The starting design is a 65-residue minibinder whose two helices and long connecting loop lie against the strands of its target, a DUF3168 domain-containing protein from Hyphomonadaceae. All structures and outcomes here come from computer prediction, with nothing measured in a lab.

Target sequence: MSAQHALEDELKRALSDDTNIASAFGTPLRFVTGSEDRAAYPFIRALRHETRPDAPNADGLLDHRISLEIFSRSGGREEAMRLIGLIADALRAAELSPSGHHLILFHPVFSDVFLRPDGTTFRGLLRFRALSEPASLV

Starting binder sequence: MTEEERGKLVESILADIRAILKKGGDITFTIYKRNPEKIRNESAKLLVKELEAEIEELKKEKEAA

The binder's first helix sets Leu9 against target Leu131 and Ile13 against target Leu105, while its Asp16 forms a salt bridge with target Arg129. The loop rests Tyr32 on target Leu96, Leu103 and Phe106, and Ile39 on target Ile104, then hydrogen-bonds to target Glu133 through the backbone of Arg40 and Asn41. From the second helix, Leu47 also meets target Leu131. Each step mutates the baseline, meaning the best design so far.

The first step puts glutamate in place of Asp16 and tyrosine in place of Ile17, and is predicted to strengthen binding. On the first helix, Glu16 keeps the salt bridge to target Arg129 and adds a hydrogen bond to target His107. Tyr17 leans on that same histidine, whereas isoleucine had no lasting partner. Fuller engagement of the histidine may explain the gain, though neither mutation can claim it alone. Both enter the baseline.

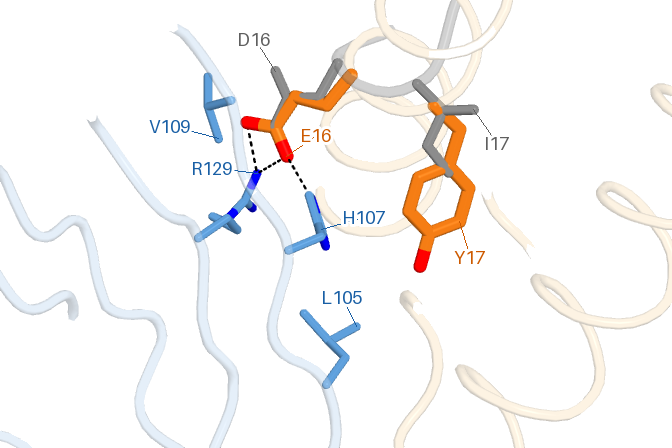
Glutamate in place of Asp16 and tyrosine in place of Ile17, with old side chains gray, new ones orange, and target Leu105, His107, Val109 and Arg129 blue. In every panel, a dashed line is a polar contact in that particular model; some don't hold up in repeat predictions, and the text doesn't count them.

With phenylalanine in place of Leu9 and proline in place of Leu47, computed binding goes down sharply. The two leucines, one from each helix, share target Leu131, and the variant cannot be placed reliably on the target. A bulky ring may crowd this patch, and proline tends to break helices, so either could be responsible. Both leucines stay.

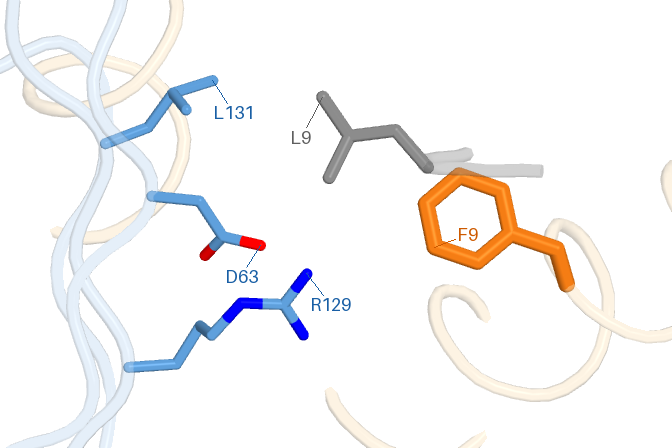
Phenylalanine in place of Leu9, overlaid on the earlier pose near target Asp63, Arg129 and Leu131.

Glycine in place of Lys38 is predicted to boost binding. In the loop, the lysine hydrogen-bonds to target His102 through its backbone, while glycine only grazes target His102 and Glu133. These contacts do not explain the gain, although glycine's flexible backbone may let neighboring residues settle more comfortably. Gly38 is carried forward.

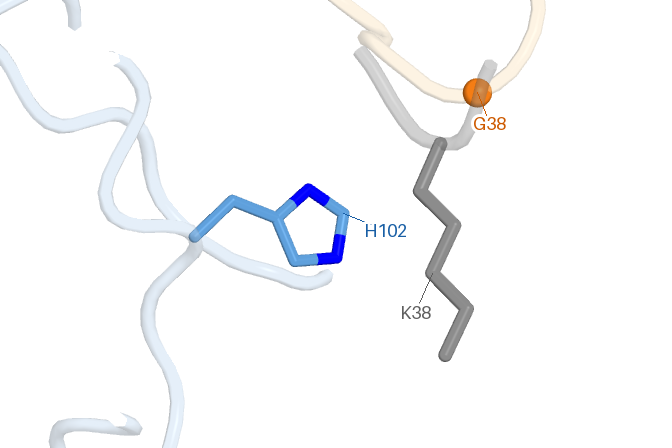
Glycine in place of Lys38, beside target His102.

Next come glycine in place of Ile39 and glutamate in place of Arg40, which are predicted to weaken binding. In the baseline loop, Ile39 covers target Ile104, and Arg40 lies along target Ala135 to Leu137 while hydrogen-bonding to target Glu133 and Pro134. Neither replacement holds a lasting contact, and binder Asn41 loses its backbone bond to target Glu133. Removing a hydrophobic side chain and bringing a negative charge near that glutamate could both loosen the loop. The baseline stands.

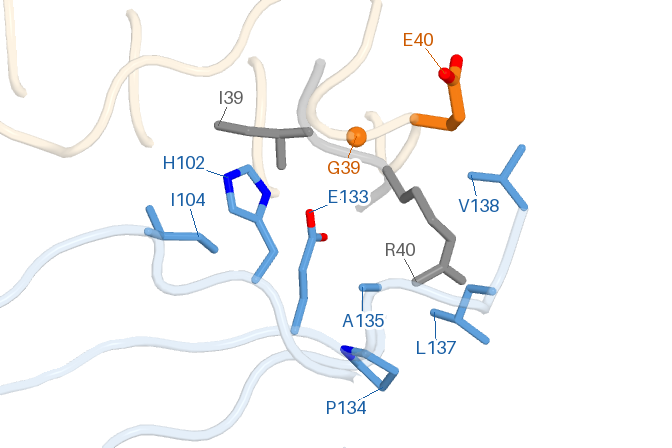
Glycine in place of Ile39 and glutamate in place of Arg40, with target residues including His102, Ile104, Glu133 and Pro134.

Valine in place of Asn41, glutamate in place of Leu47 and phenylalanine in place of Leu51 are together predicted to diminish binding greatly. No dependable bound arrangement emerges, so only the old contacts offer clues. Valine cannot supply the side-chain hydrogen bonding that the loop's Asn41 offers target Asp59. On the second helix, glutamate puts a charge where leucine met target Leu131, and phenylalanine adds bulk where Leu51 just brushed target Leu105. None is kept.

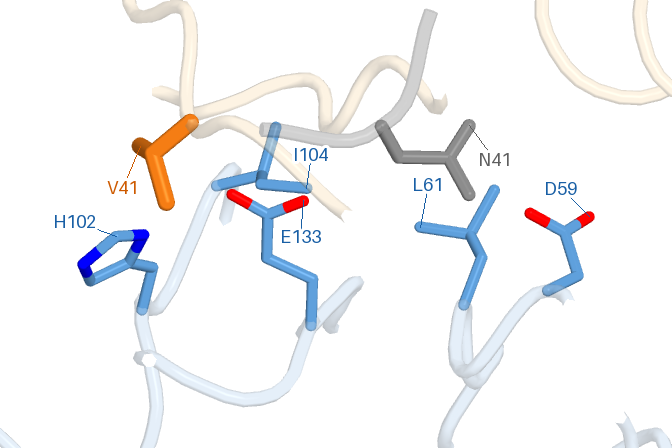
Valine in place of Asn41, overlaid on the earlier pose near target Asp59, Leu61 and Glu133.

The following step tries phenylalanine in place of Tyr32, valine in place of Ile39 and proline in place of Leu47. Computed binding goes down steeply, and the binder's position becomes uncertain. Phenylalanine lacks the hydroxyl that Tyr32 directs at the backbone of target Leu96, and valine has less reach toward target Ile104. All three variants that replace binder Leu47 fare very poorly, which suggests that it matters, but each carries other mutations too. The baseline is unchanged.

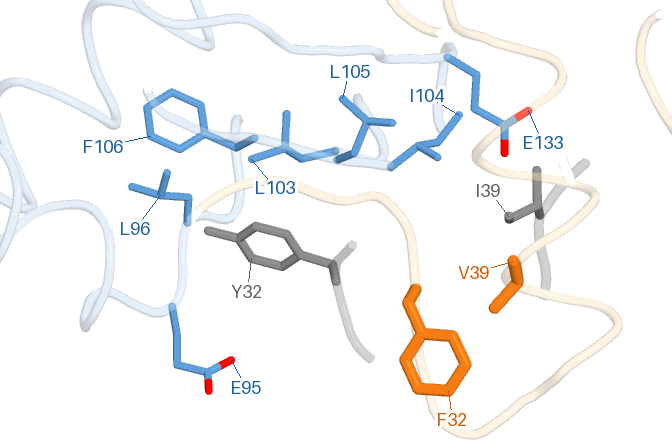
Phenylalanine in place of Tyr32 and valine in place of Ile39, overlaid on the earlier pose near target Leu96, Leu103, Ile104 and Phe106.

Glutamine in place of Ile13, glutamate in place of Ile39 and phenylalanine in place of Arg40 are predicted to weaken binding. Gln13 stays against target Leu105 and adds hydrogen bonds to target His107 and Arg129, but binder Glu16 loses its own bond to that histidine. In the loop, Glu39 lets go of target Ile104, and Phe40 lies over target His102 to Ile104 without the arginine's hydrogen bonds. New contacts can evidently come at the cost of existing ones, and these mutations are dropped.

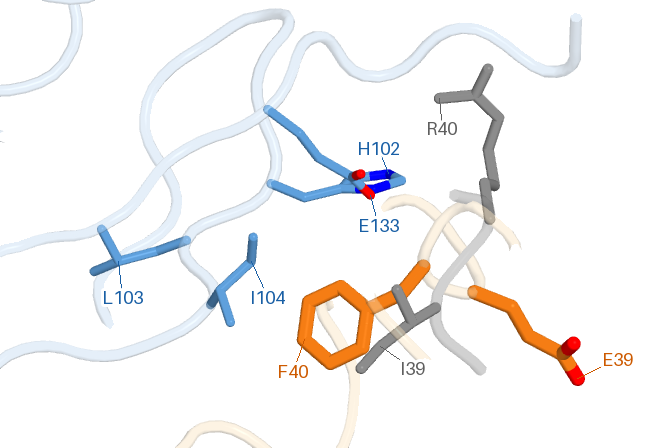
Phenylalanine in place of Arg40 and glutamate in place of Ile39, with the old binder overlaid on the new pose near target His102, Leu103, Ile104 and Glu133.

With glycine in place of Tyr17 and leucine in place of Ala44, computed binding goes down a long way. The model finds no convincing placement for this variant. Glycine removes the ring that meets target His107 and may destabilize the first helix, while leucine may be too large where the second helix's alanine sits against target Leu61. The baseline keeps Tyr17 and Ala44.

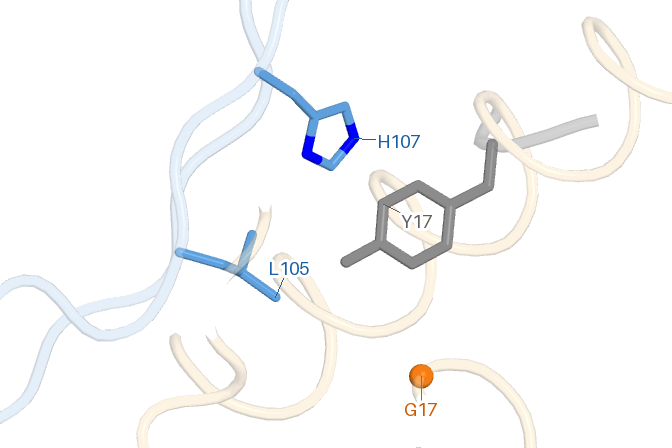
Glycine in place of Tyr17, overlaid on the earlier pose beside target Leu105 and His107.

Methionine in place of both Ile20 and Phe29 is predicted to diminish binding. Position 20, on the first helix, trades target His107 for Pro108, and position 29, in the loop, keeps only a faint touch on target Arg92. The binder shifts, and its Glu16 hydrogen bond and Tyr17 contact with target His107 both disappear. Flexible methionines may brace this region less well than a branched side chain and a ring, and neither is adopted.

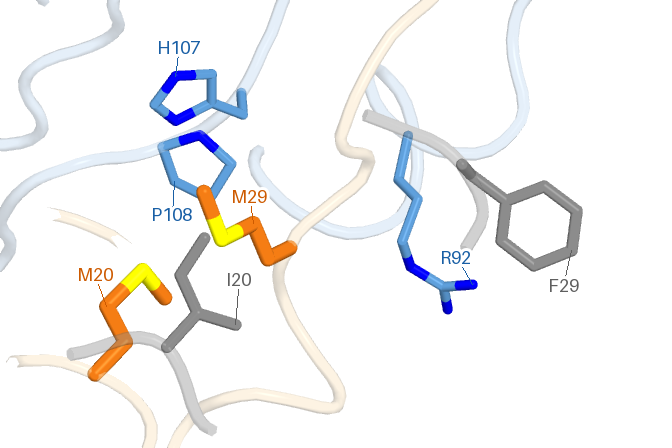
Methionine in place of Ile20 and Phe29, with target Arg92, His107 and Pro108.

Aspartate in place of Glu16, phenylalanine in place of Lys33 and lysine in place of Asn35 are predicted to strengthen binding. The shorter acid retains the bonds to target His107 and Arg129. In the loop, Phe33 reaches target Leu105 where lysine had no stable partner, and position 35 remains free of lasting contact. Covering a hydrophobic leucine with a ring is a plausible source of the gain, but this step does not isolate it. All three mutations join the baseline.

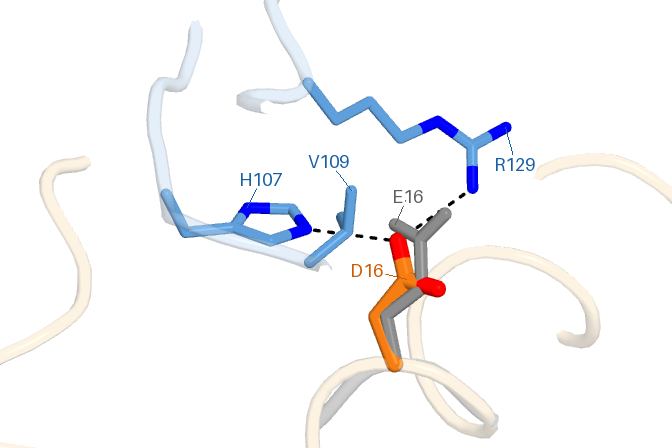
Aspartate in place of Glu16, with target His107, Val109 and Arg129.

The next step combines glutamate in place of Asp16, isoleucine in place of Arg34 and threonine in place of Glu37, and is predicted to weaken binding severely. Glu16 preserves the acid's main bonds, and loop position 37 has no regular partner before or after. The clearest change is at binder Arg34, which stretches along target His102, Leu103 and Ile104 and pairs backbone to backbone with the last of these. Isoleucine merely skims target Ile104, so the loop probably loses an anchor. The baseline holds.

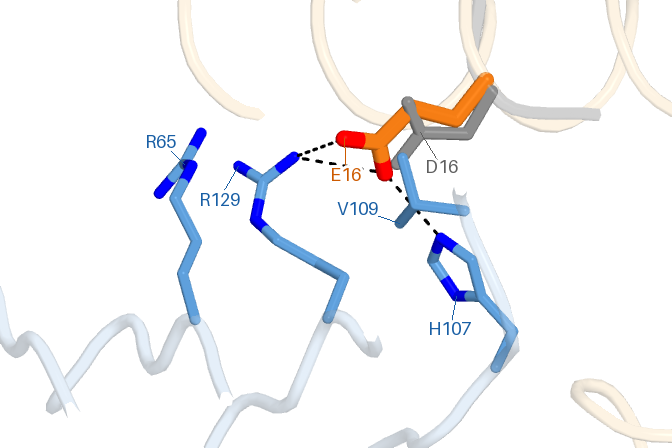
Glutamate in place of Asp16, with target Arg65, His107, Val109 and Arg129.

With alanine in place of Ile31 as the only mutation, computed binding goes down sharply. Isoleucine rests against target His107, a contact that alanine's methyl group does not sustain. Its loop neighbors suffer too, as Thr30 comes away from target Pro108 and Tyr32 no longer nestles against target Phe106. Contacts gained elsewhere do not compensate, suggesting that Ile31 helps seat this whole stretch. It is retained.

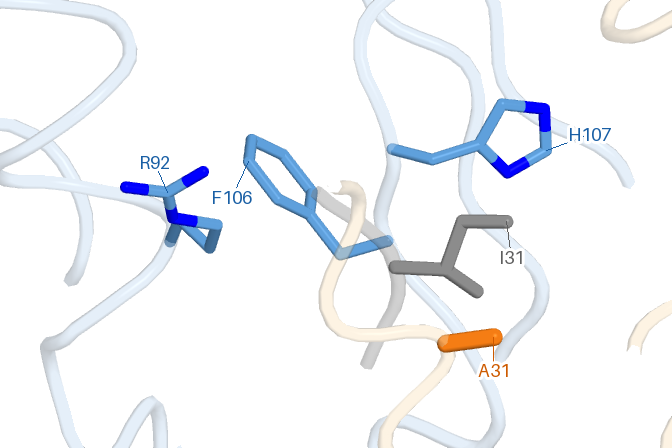
Alanine in place of Ile31, with target Arg92, Phe106 and His107.

Glutamate in place of Asp16 and isoleucine in place of Arg34, now with Glu37 left alone, are predicted to diminish binding. The acid again keeps its bonds to target His107 and Arg129. Ile34 touches target His102 and Ile104 but lacks the backbone pairing. Binder Phe33 gains contacts with target Leu96, Leu103 and Phe106, which may be why the loss is smaller than when Thr37 is included. The pair is set aside.

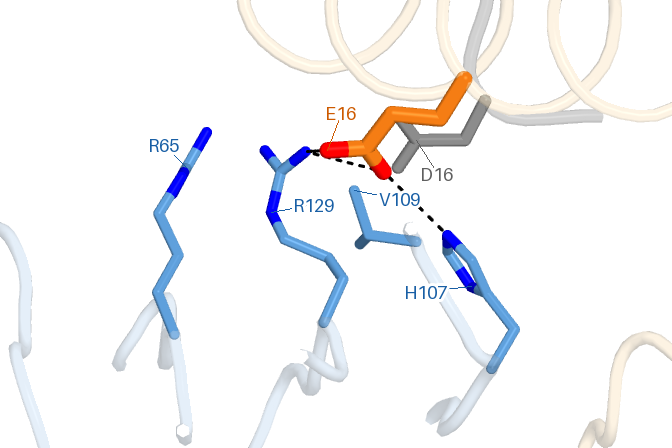
Glutamate in place of Asp16, shown among target Arg65, His107, Val109 and Arg129.

Alanine in place of Lys60 leaves computed binding about the same. Neither side chain at this second-helix position engages the target consistently, so there is probably little to gain or lose. The baseline keeps its lysine.

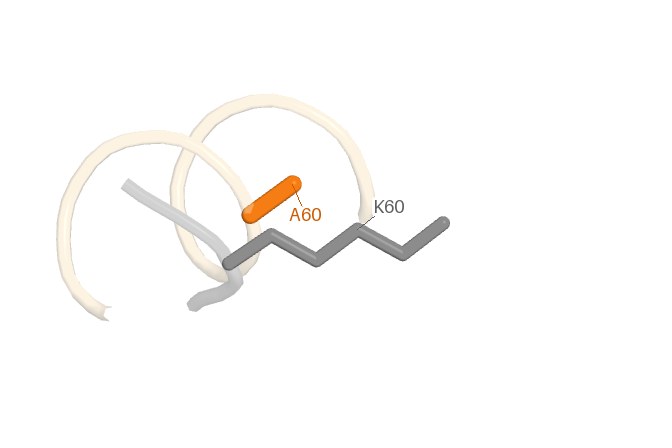
Alanine in place of Lys60, with no target residue near enough to draw.

Glutamate in place of Phe29, threonine in place of Phe33 and tyrosine in place of Arg40 are predicted to weaken binding. Glu29 meets target Arg92 more fully than the ring did, but Thr33 gives up target Leu105. Tyr40 turns toward target His102 and Ile104, abandoning the arginine's hydrogen bonds to target Asp59, Glu133 and Pro134. These losses appear to outweigh the gains, and the baseline loop stays as it is.

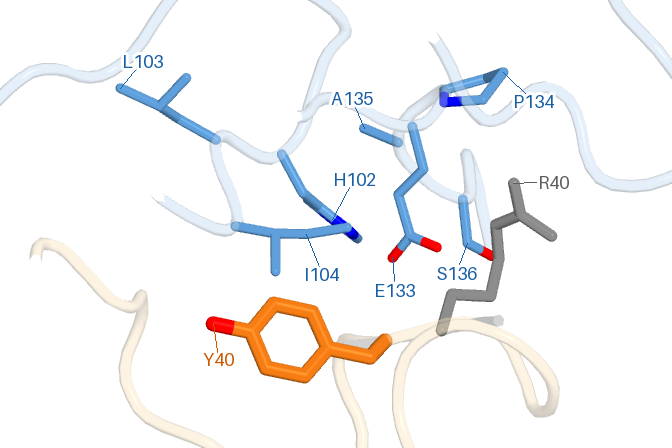
Tyrosine in place of Arg40, with target residues including His102, Ile104, Glu133 and Pro134.

Isoleucine in place of Arg34, on its own, is predicted to diminish binding greatly. Ile34 keeps contact only with target His102 and loses the backbone bond to target Ile104. Farther off, binder Asp16 loses its hydrogen bond to target His107, and binder Ile31 leaves that histidine. The backbone pairing is missing in every Ile34 variant, so isoleucine may distort the loop. This mutation could account for both earlier losses involving it, though the contacts do not settle why adding Glu16 alone softens the effect. Arg34 stays.

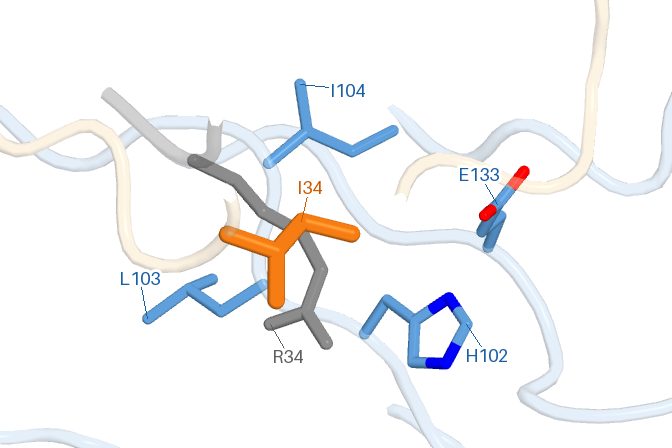
Isoleucine in place of Arg34, with target His102, Leu103, Ile104 and Glu133.

The best design overall has tyrosine in place of Ile17, phenylalanine in place of Lys33, lysine in place of Asn35 and glycine in place of Lys38, with position 16 back at aspartate. Its predicted binding is far stronger than that of the start, and its interface is modelled with confidence.

Final binder sequence: MTEEERGKLVESILADYRAILKKGGDITFTIYFRKPEGIRNESAKLLVKELEAEIEELKKEKEAA

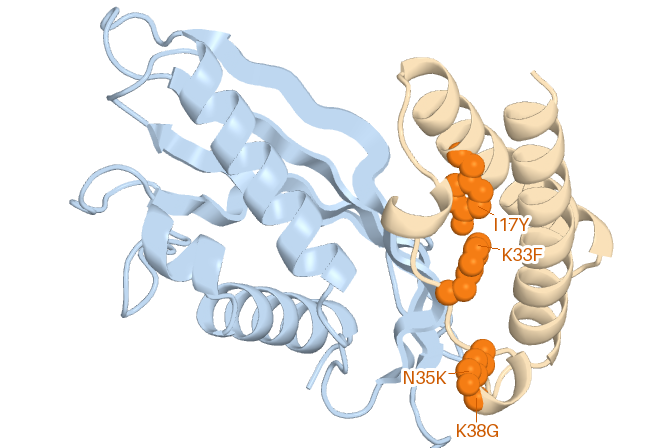
The whole final complex, with the target pale blue, the binder pale orange and side chains that differ from the start as orange spheres.

Against this target, the predictions favor a binder that covers the strands' hydrophobic side chains and bonds to the polar groups around them. On the binder's helices, that means leucines at 9 and 47 for target Leu131, isoleucine at 13 for target Leu105, an acid at 16 for target Arg129 and His107, and tyrosine at 17 beside that histidine. Aspartate and glutamate both make the salt bridge.

In the binder's loop, single mutations give the clearest support to isoleucine over alanine at 31, arginine over isoleucine at 34, and glycine over lysine at 38. Combined mutations point more tentatively to aromatic rings at 32 and 33, isoleucine at 39 for target Ile104, and Arg40 and Asn41 for hydrogen bonds around target Asp59 and Glu133. The predictions disfavor variants with proline or glycine at the helix contacts tested, acids at 39, 40 or 47, or a ring at 40, and they give little reason to trade the loop's existing anchors for new contacts elsewhere.